Student: The target is a putative phage metallopeptidase domain-containing protein: MKFESAEDIQKRMRFIVEKTGLGYINPRKIICYRSFETSTRARARIWAFPKIWQDALKVEPHYIIEVISEKFDRLNQSEKDRTLIHELLHIPKNFSGALLPHRTKGRAINSRVIDYLYARLER

The starting nanobody, numbered sequentially along its chain, is: QVQLQESGGGLVQAGGSLRLSCAASGSTRSIGNVGWYRQAPGKQRELVAVIFVILTIYADSVKGRFTISRDNAKNTVYLQMDSLRPEDTAVYYCNALDQSIGSQSYWGQGTQVTVSS

Predicted starting complex, target first:
């Protein structure tokens, strides 16, 4: 498995946060990278920086968005944006370094919410 | 399940360099999230550097002198320690976090670093 920084995804993620009004997300605390030859079926994943390390190093919460090149890069722009919106919705409103579970809460990680937020990019 | 082994410690003069290794066995996928800690005699264990996927963060006391890196092929994380000072003398431990099993973490046995003035 190979990684590289994803400046294009970083720039697009910042644009999405600004346009969708997800004001609780600090894009400077989100690091984007591209992975290759992964064993996952996912298009993207989000990681939270562990709390015990935040406490020990006295750093604020950070998140990492990984796009899986073989699955993500062949998507059209609409699908890419929706994928990134999906990952961002795992970030709780208190920006705590925790991750909202997709399946247990139903707290707005569904296609209807994603479509609503995506429509705001079309302006 | 995961077994961690540190190596690469030793005696070195101030200003010198050492490279520590943290090799993992028993799981091939969980070495991605590693912290290096150190403990000097009579002091509490402190975190000095972490690697979290591609993100690296350092304690202020080691910034610019220590570099953490990973070799996925060897399932090994390294701590390159340059411009060593007597205050870097400690037992160095690696700790891996296995996010797939919640709060589980794994420690190595430690490797001694002694920096003489």
């Amino acid at each position: 498995m190979k990684f590289e920084s994803a400046e294009d995804i970083q720039k697009r993620m910042r644009f999405i946060v600004e346009k969708t009004g997800l004001g609780y997300i600090n894009p400077r605390k989100i690091i984007c990278y591209r992975s290759f030859e992964t064993s996952t079926r996912a298009r993207a994943r989000i990681w939270a920086f562990p709390k015990i390390w935040q406490d020990a190093l006295k750093v604020e919460p950070h998140y990492i968005i990984e796009v899986i090149s073989e699955k993500f890069d062949r998507l059209n722009q609409s699908e890419k944006d929706r994928t990134l919106i999906h990952e961002l919705l795992h970030i709780p409103k208190n920006f705590s370094g925790a991750l909202l579970p997709h399946r247990t809460k139903g707290r707005a990680i569904n296609s209807r919410v994603i479509d609503y937020l995506y429509a705001r990019l079309e302006r | 399940q995961v077994q961690l082994q540190e190596s690469g410690g030793g005696l070195v003069q101030a200003g010198g360099s050492l490279r520590l290794s943290c090799a993992a066995s028993g799981s091939t996928r969980s070495i991605g999230n590693v912290g290096w800690y150190r403990q000097a005699p009579g002091k509490q264990r402190e975190l000095v550097a972490v690697i979290f996927v591609i993100l690296t963060i350092y304690a202020d006391s080691v910034k610019g002198r220590f570099t953490i890196s990973r070799d996925n092929a060897k399932n090994t994380v390294y701590l390159q320690m340059d411009s060593l000072r007597p205050e870097d003398t400690a037992v160095y431990y690696c700790n891996a976090l296995d996010q797939s099993i919640g709060s589980q973490s794994y420690w190595g046995q430690g490797t001694q670093v002694t920096v003489s003035s």

All structures and outcomes here come from computation, not from experiment.

What happens with N to I at position 33, G to I at position 35 and N to V at position 95?

Tutor: Predicted binding is much weaker. In the starting design, our incumbent, binder N33 rests against target W53, while binder G35 and N95 only graze it. The mutant has no reliable pose, so its contacts are unknown. Branched side chains may crowd the space around that tryptophan.

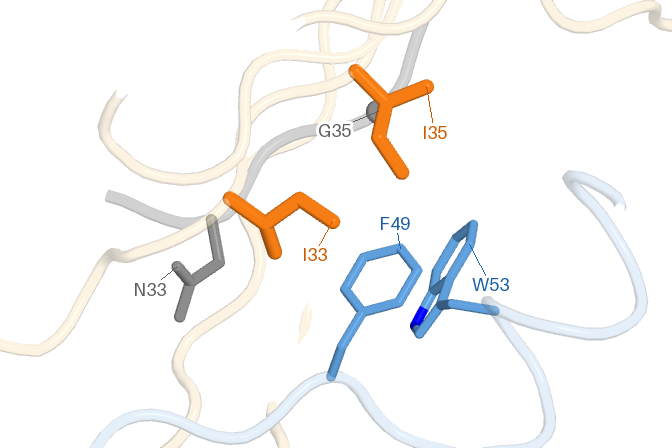
N to I at position 33 and G to I at position 35, with old side chains gray, new ones orange, and target F49 and W53 blue. These views use one predicted model apiece and draw its polar contacts as dashes; some don't hold up in repeat predictions, and the text doesn't count them.

Student: What about N to Y at position 95 with L to R at position 97?

Tutor: That design ranks far worse. Binder L97 normally lies against target P50, I52 and W53, with binder N95 at the edge of the tryptophan. No dependable complex emerges. Arginine's charge plausibly suits this nonpolar patch poorly, though the bulky tyrosine could also be responsible.

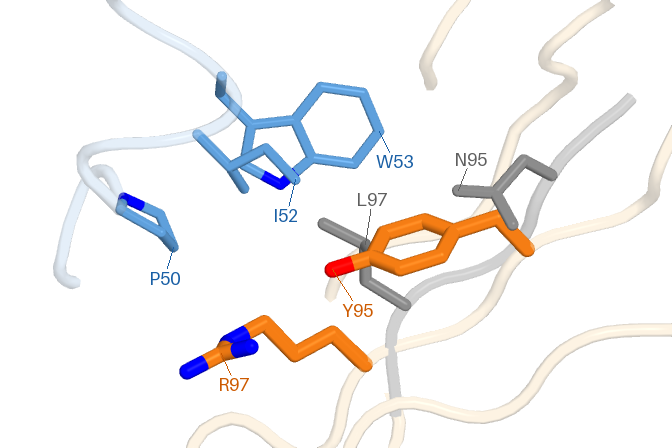
L to R at position 97 and N to Y at position 95, beside target P50, I52 and W53.

Student: And G to L at position 35, I to L at position 51 and Y to F at position 58?

Tutor: These are expected to hurt badly. Binder G35 and I51 brush target W53, and binder Y58 brushes target L57. The mutant cannot be placed with confidence. Two of the mutations are conservative, so replacing tiny glycine is the likelier culprit.

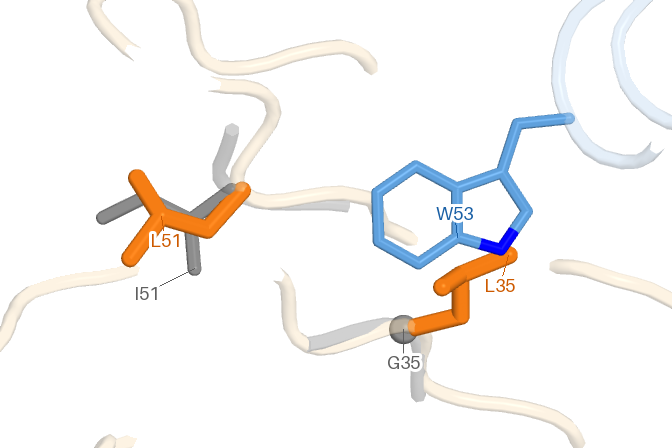
G to L at position 35 and I to L at position 51, overlaid on the earlier pose near target W53.

Student: How about G to K at position 35, F to L at position 52 and V to M at position 53?

Tutor: The modelled interaction gets far weaker. Binder F52, in CDR2, nestles among target W47, A48, F49, P50, W53 and I64, while binder V53 meets target F3, Y33 and W47. Leucine may fill the ring's place poorly, but three mutations and an uncertain pose leave the cause open.

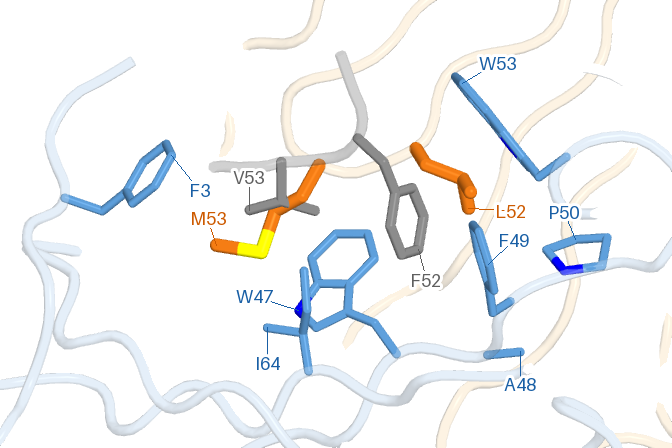
F to L at position 52 and V to M at position 53, with target F3, W47, F49 and I64.

Student: What does N to D at position 33 do alongside V to Y at position 53?

Tutor: The pair is expected to reduce affinity sharply. There is no trustworthy new pose. Judging from the old one, aspartate would put a charge against target W53, and tyrosine would need more room than valine among target F3, Y33 and W47.

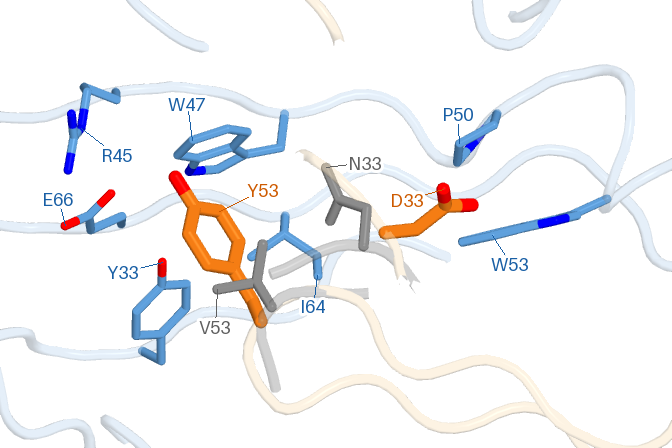
V to Y at position 53 and N to D at position 33, overlaid on the earlier pose with target Y33, W47 and W53.

Student: And F to Y at position 52 with I to S at position 57?

Tutor: It ranks far below the incumbent, with no convincing placement. Binder I57 covers target F49, L57 and V59, a greasy surface that small, polar serine would probably leave exposed. Tyrosine also brings a hydroxyl into the largely nonpolar surroundings of binder F52.

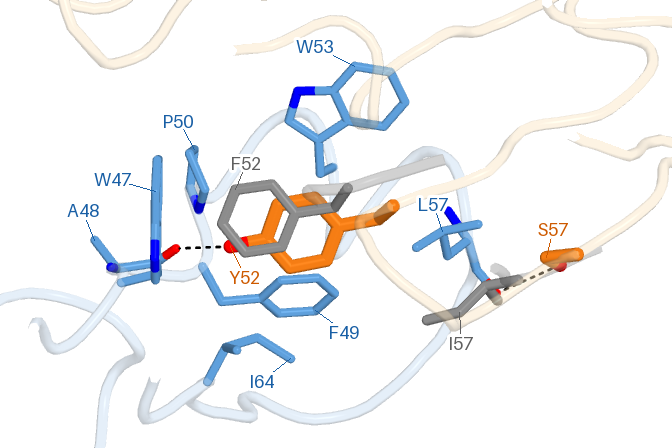
F to Y at position 52 and I to S at position 57, near target W47, F49 and L57.

Student: What about N to K at position 33 and L to V at position 55?

Tutor: Predicted binding is far weaker, and the new contacts are unresolved. Binder L55 reaches target F49 and I64, which the shorter valine might miss. Lysine would add length and charge where binder N33 meets target W53.

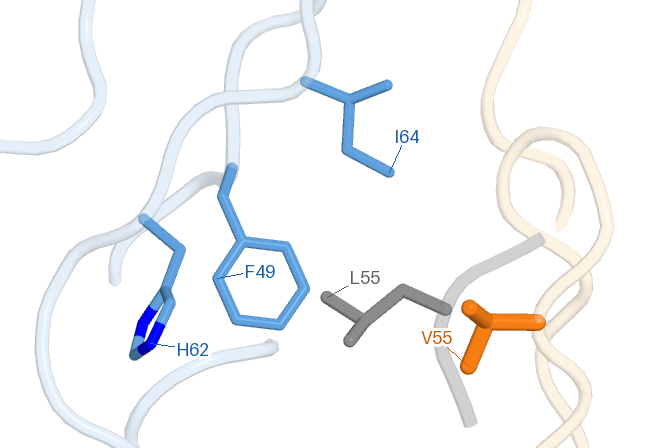
L to V at position 55, with target F49, H62 and I64.

Student: Suppose F to Y at position 52 comes with L to K at position 97?

Tutor: That is expected to hurt greatly. The complex is too uncertain to read, but both mutations add polarity where the original side chains touch target P50 and W53. Burying a hydroxyl or a charge without a partner is generally costly.

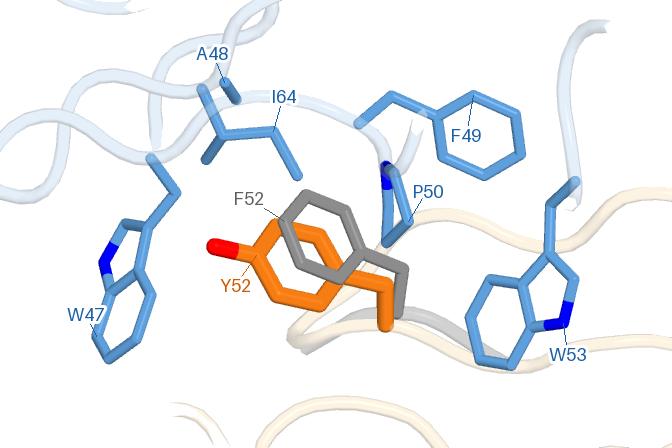
F to Y at position 52, overlaid on the earlier pose among target W47, F49, P50 and W53.

Student: How do I to G at position 51 and I to T at position 57 fare?

Tutor: They rank much worse and yield no reliable pose. Binder I51 hardly contacts target W53, so glycine may act by loosening CDR2. Threonine offers less nonpolar surface than isoleucine to target F49, L57 and V59.

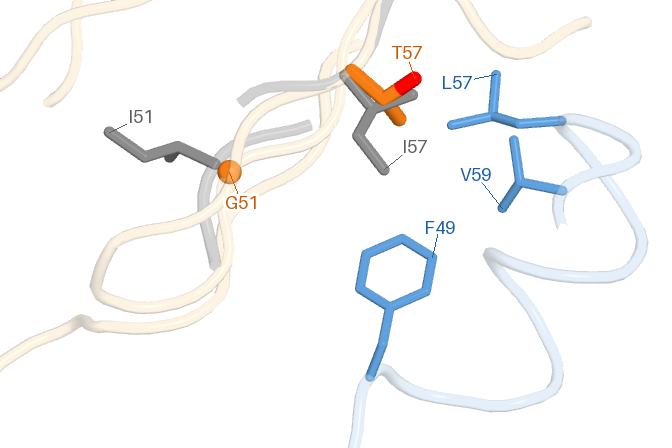
I to T at position 57 and I to G at position 51, overlaid on the earlier pose with target F49, L57 and V59.

Student: And F to L at position 52 with L to V at position 97?

Tutor: The modelled interaction gets much weaker, with no settled arrangement. Both side chains stay hydrophobic but shrink, which suggests that the surface around target P50 and W53 needs a matching size and shape as well as nonpolar chemistry.

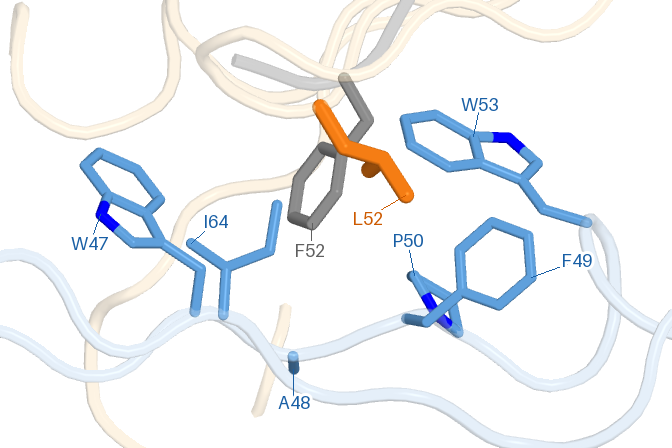
F to L at position 52, among target W47, F49, P50 and I64.

Student: What follows from I to V at position 57 and Q to F at position 99?

Tutor: They are expected to reduce affinity greatly. Valine trims a side chain that touches target F49, L57 and V59, while phenylalanine replaces a glutamine that skims target W47. With no credible new pose, these contacts don't explain so large a loss.

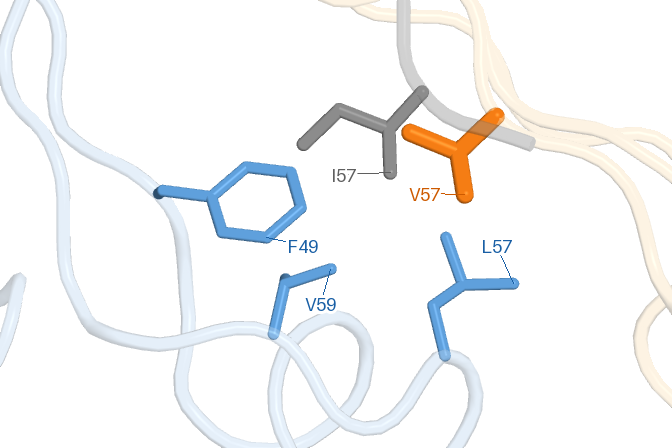
I to V at position 57, beside target F49, L57 and V59.

Student: What about T to I at position 28 and N to S at position 33?

Tutor: Predicted binding is essentially unchanged, so the starting design remains the incumbent. Binder position 28 makes no lasting contact either way. Serine leans on target W53 as asparagine does, although binder F52 loses touch with that tryptophan. A small, neutral replacement seems tolerable here.

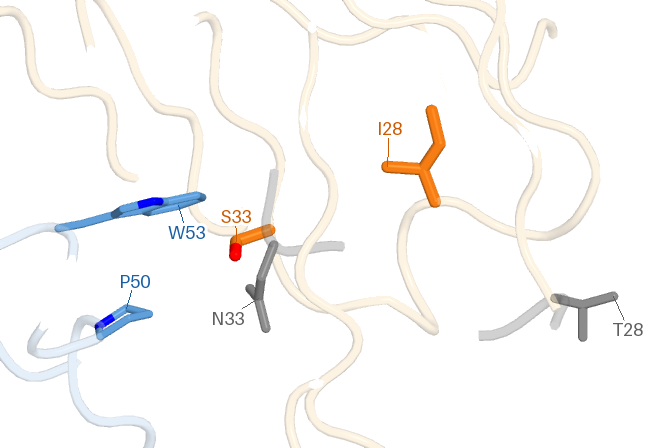
N to S at position 33 and T to I at position 28, with target P50 and W53.

Student: And N to S at position 33, I to T at position 57 and L to F at position 97?

Tutor: This design ranks worse. Binder S33 touches target P50 and W53, but binder T57 loses target F49 and V59, keeping only L57, and binder F97 loses target I52. Binder F52 and L55 also part from target W53 and F49, respectively. Binder Q99 gains hydrogen bonds to the backbone of target I46 and A48, apparently too little to offset the lost packing.

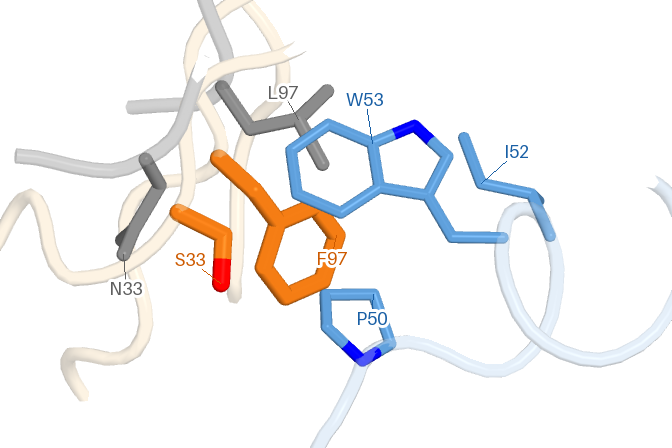
L to F at position 97 and N to S at position 33, near target P50, I52 and W53.

Student: How about V to A at position 34, I to V at position 54 and I to Y at position 57?

Tutor: Predicted binding is much stronger, and this becomes the incumbent. Binder Y57 keeps target F49, L57 and V59 and adds both packing and a hydrogen bond with target H62. Binder A34 still grazes target W53, and binder V54 still meets target F3 and Y33. Tyrosine offers a plausible explanation, but its effect isn't isolated.

Elsewhere, binder F52 trades target W53 for H62, and binder Q99 bonds to the backbone of target I46 and A48. Binder V50 loses target L57, and binder V53 loses target Y33.

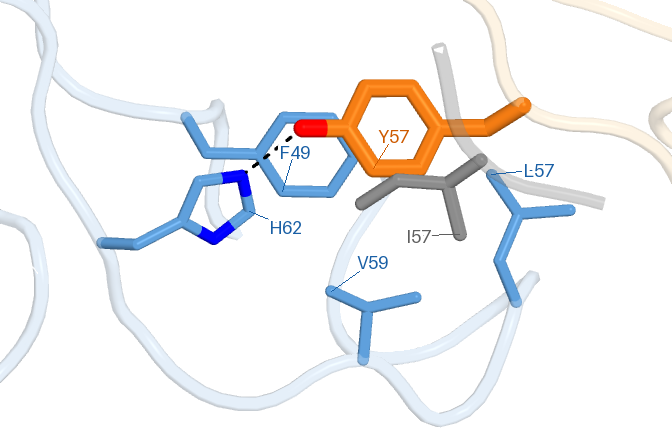
I to Y at position 57, with target F49, L57, V59 and H62.

Student: From there, what about L to I at position 55, Y to W at position 57 and L to H at position 97?

Tutor: The modelled interaction gets far weaker. Binder W57 retains only target L57, giving up F49, V59 and the bond to H62. Binder L55 sits against target Y33 and I64, whereas isoleucine merely brushes target I31 and I64. Binder H97 loses target I52. A new contact between binder I101 and target P101 apparently cannot compensate.

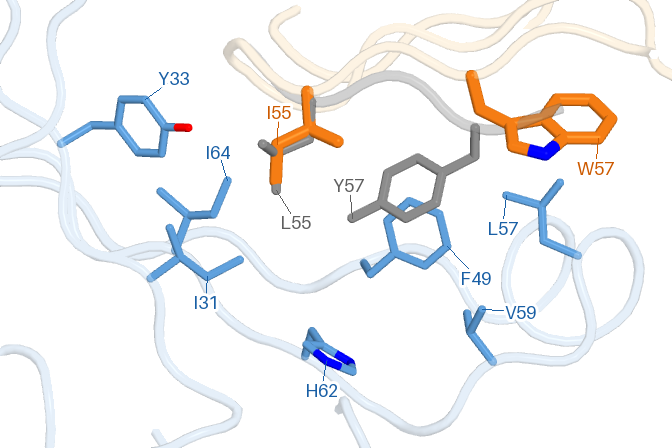
Y to W at position 57 and L to I at position 55, with target Y33, L57, H62 and I64.

Student: And F to M at position 52 with A to S at position 59?

Tutor: The pair is expected to hurt severely, and leaves the pose in doubt. In the incumbent, binder F52 is surrounded by target W47, A48, F49, P50, H62 and I64, while binder A59 scarcely reaches target L57. Flexible methionine probably substitutes poorly for a flat ring.

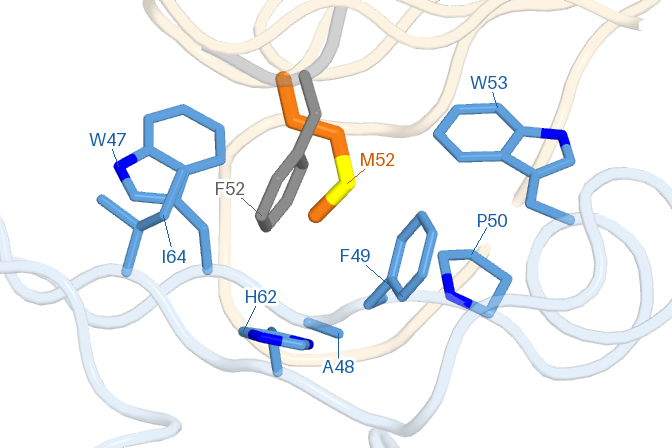
F to M at position 52, among target W47, F49, H62 and I64.

Student: What of G to H at position 35 and F to V at position 52?

Tutor: That ranks far worse, with no dependable placement. Valine would likely underfill the space between target W47, F49 and I64, and histidine may crowd target W53. Either could account for the loss.

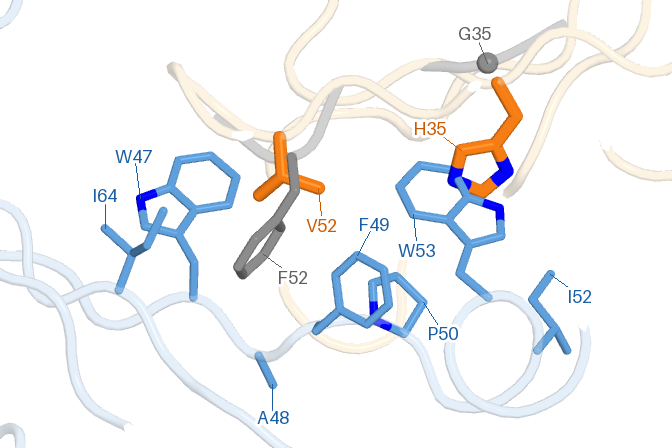
F to V at position 52 and G to H at position 35, overlaid on the earlier pose with target W47, F49 and W53.

Student: How do G to L at position 32 and Q to R at position 104 fare?

Tutor: They are expected to enhance affinity, and both join the incumbent. Binder G32, in CDR1, only skims target W47, whereas leucine settles against target M1, F3 and W47. Binder position 104 has no persistent contact before or after. The added hydrophobic packing is the likelier reason, though arginine may contribute.

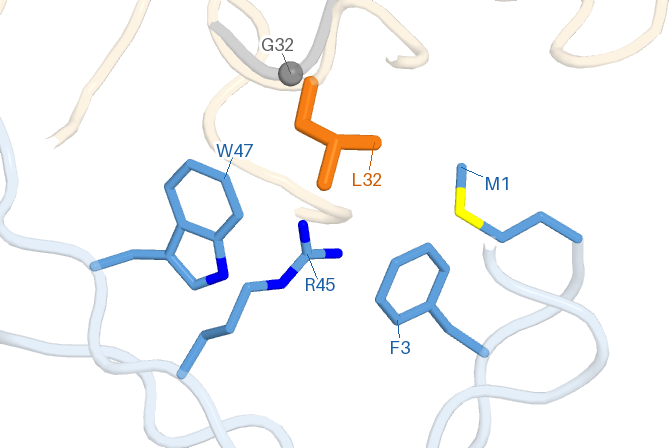
G to L at position 32, beside target M1, F3, R45 and W47.

Student: And S to G at position 30 with A to M at position 59?

Tutor: Predicted binding is stronger, so both are kept. Methionine lies against target L57, which alanine hardly reaches, and glycine gives up serine's faint contact with target M1. Fuller coverage of that helix leucine may explain the gain, but the two mutations aren't separated.

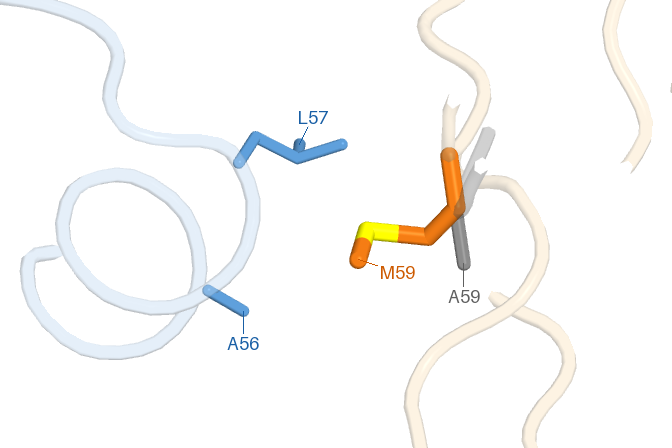
A to M at position 59, near target A56 and L57.

Student: Which design is best overall?

Tutor: The incumbent, which ranks far better than the start: QVQLQESGGGLVQAGGSLRLSCAASGSTRGILNAGWYRQAPGKQRELVAVIFVVLTYYMDSVKGRFTISRDNAKNTVYLQMDSLRPEDTAVYYCNALDQSIGSRSYWGQGTQVTVSS

Its new residues are G30, L32, A34, V54, Y57, M59 and R104.

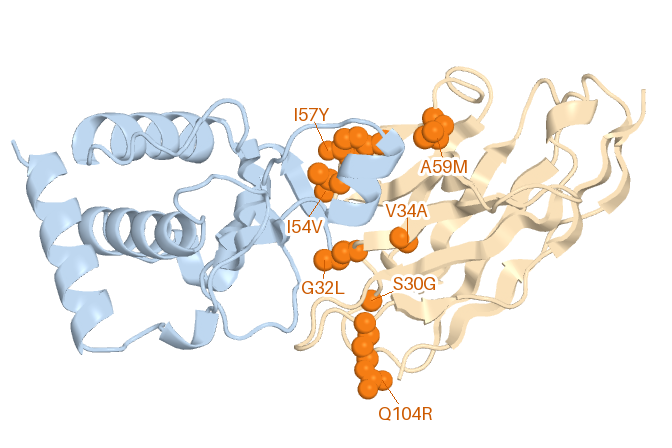
The whole final complex, with the target pale blue, the binder pale orange and side chains that differ from the start as orange spheres.

Student: So what does this target want from a binder?

Tutor: The predictions favor closely fitted hydrophobic coverage. At the center, they favor phenylalanine at binder position 52, against target W47 through P50, H62 and I64. Beside it, tyrosine at position 57 supplies a ring for target F49 and L57 and a hydrogen bond to H62.

Around target W53, they favor keeping binder L47, V50 and L97, the hydrogen-bonding Y37, a small neutral residue at 33 and glycine at 35. Aliphatic side chains at binder positions 32, 53, 54 and 55 suit the target's strand residues F3, Y33, W47 and I64, and methionine at binder position 59 adds cover for target L57.

They disfavor designs that replace binder F52, enlarge G35, shrink position 57 or put charge at 33 or 97. Because every design combines mutations, each of these preferences remains an inference.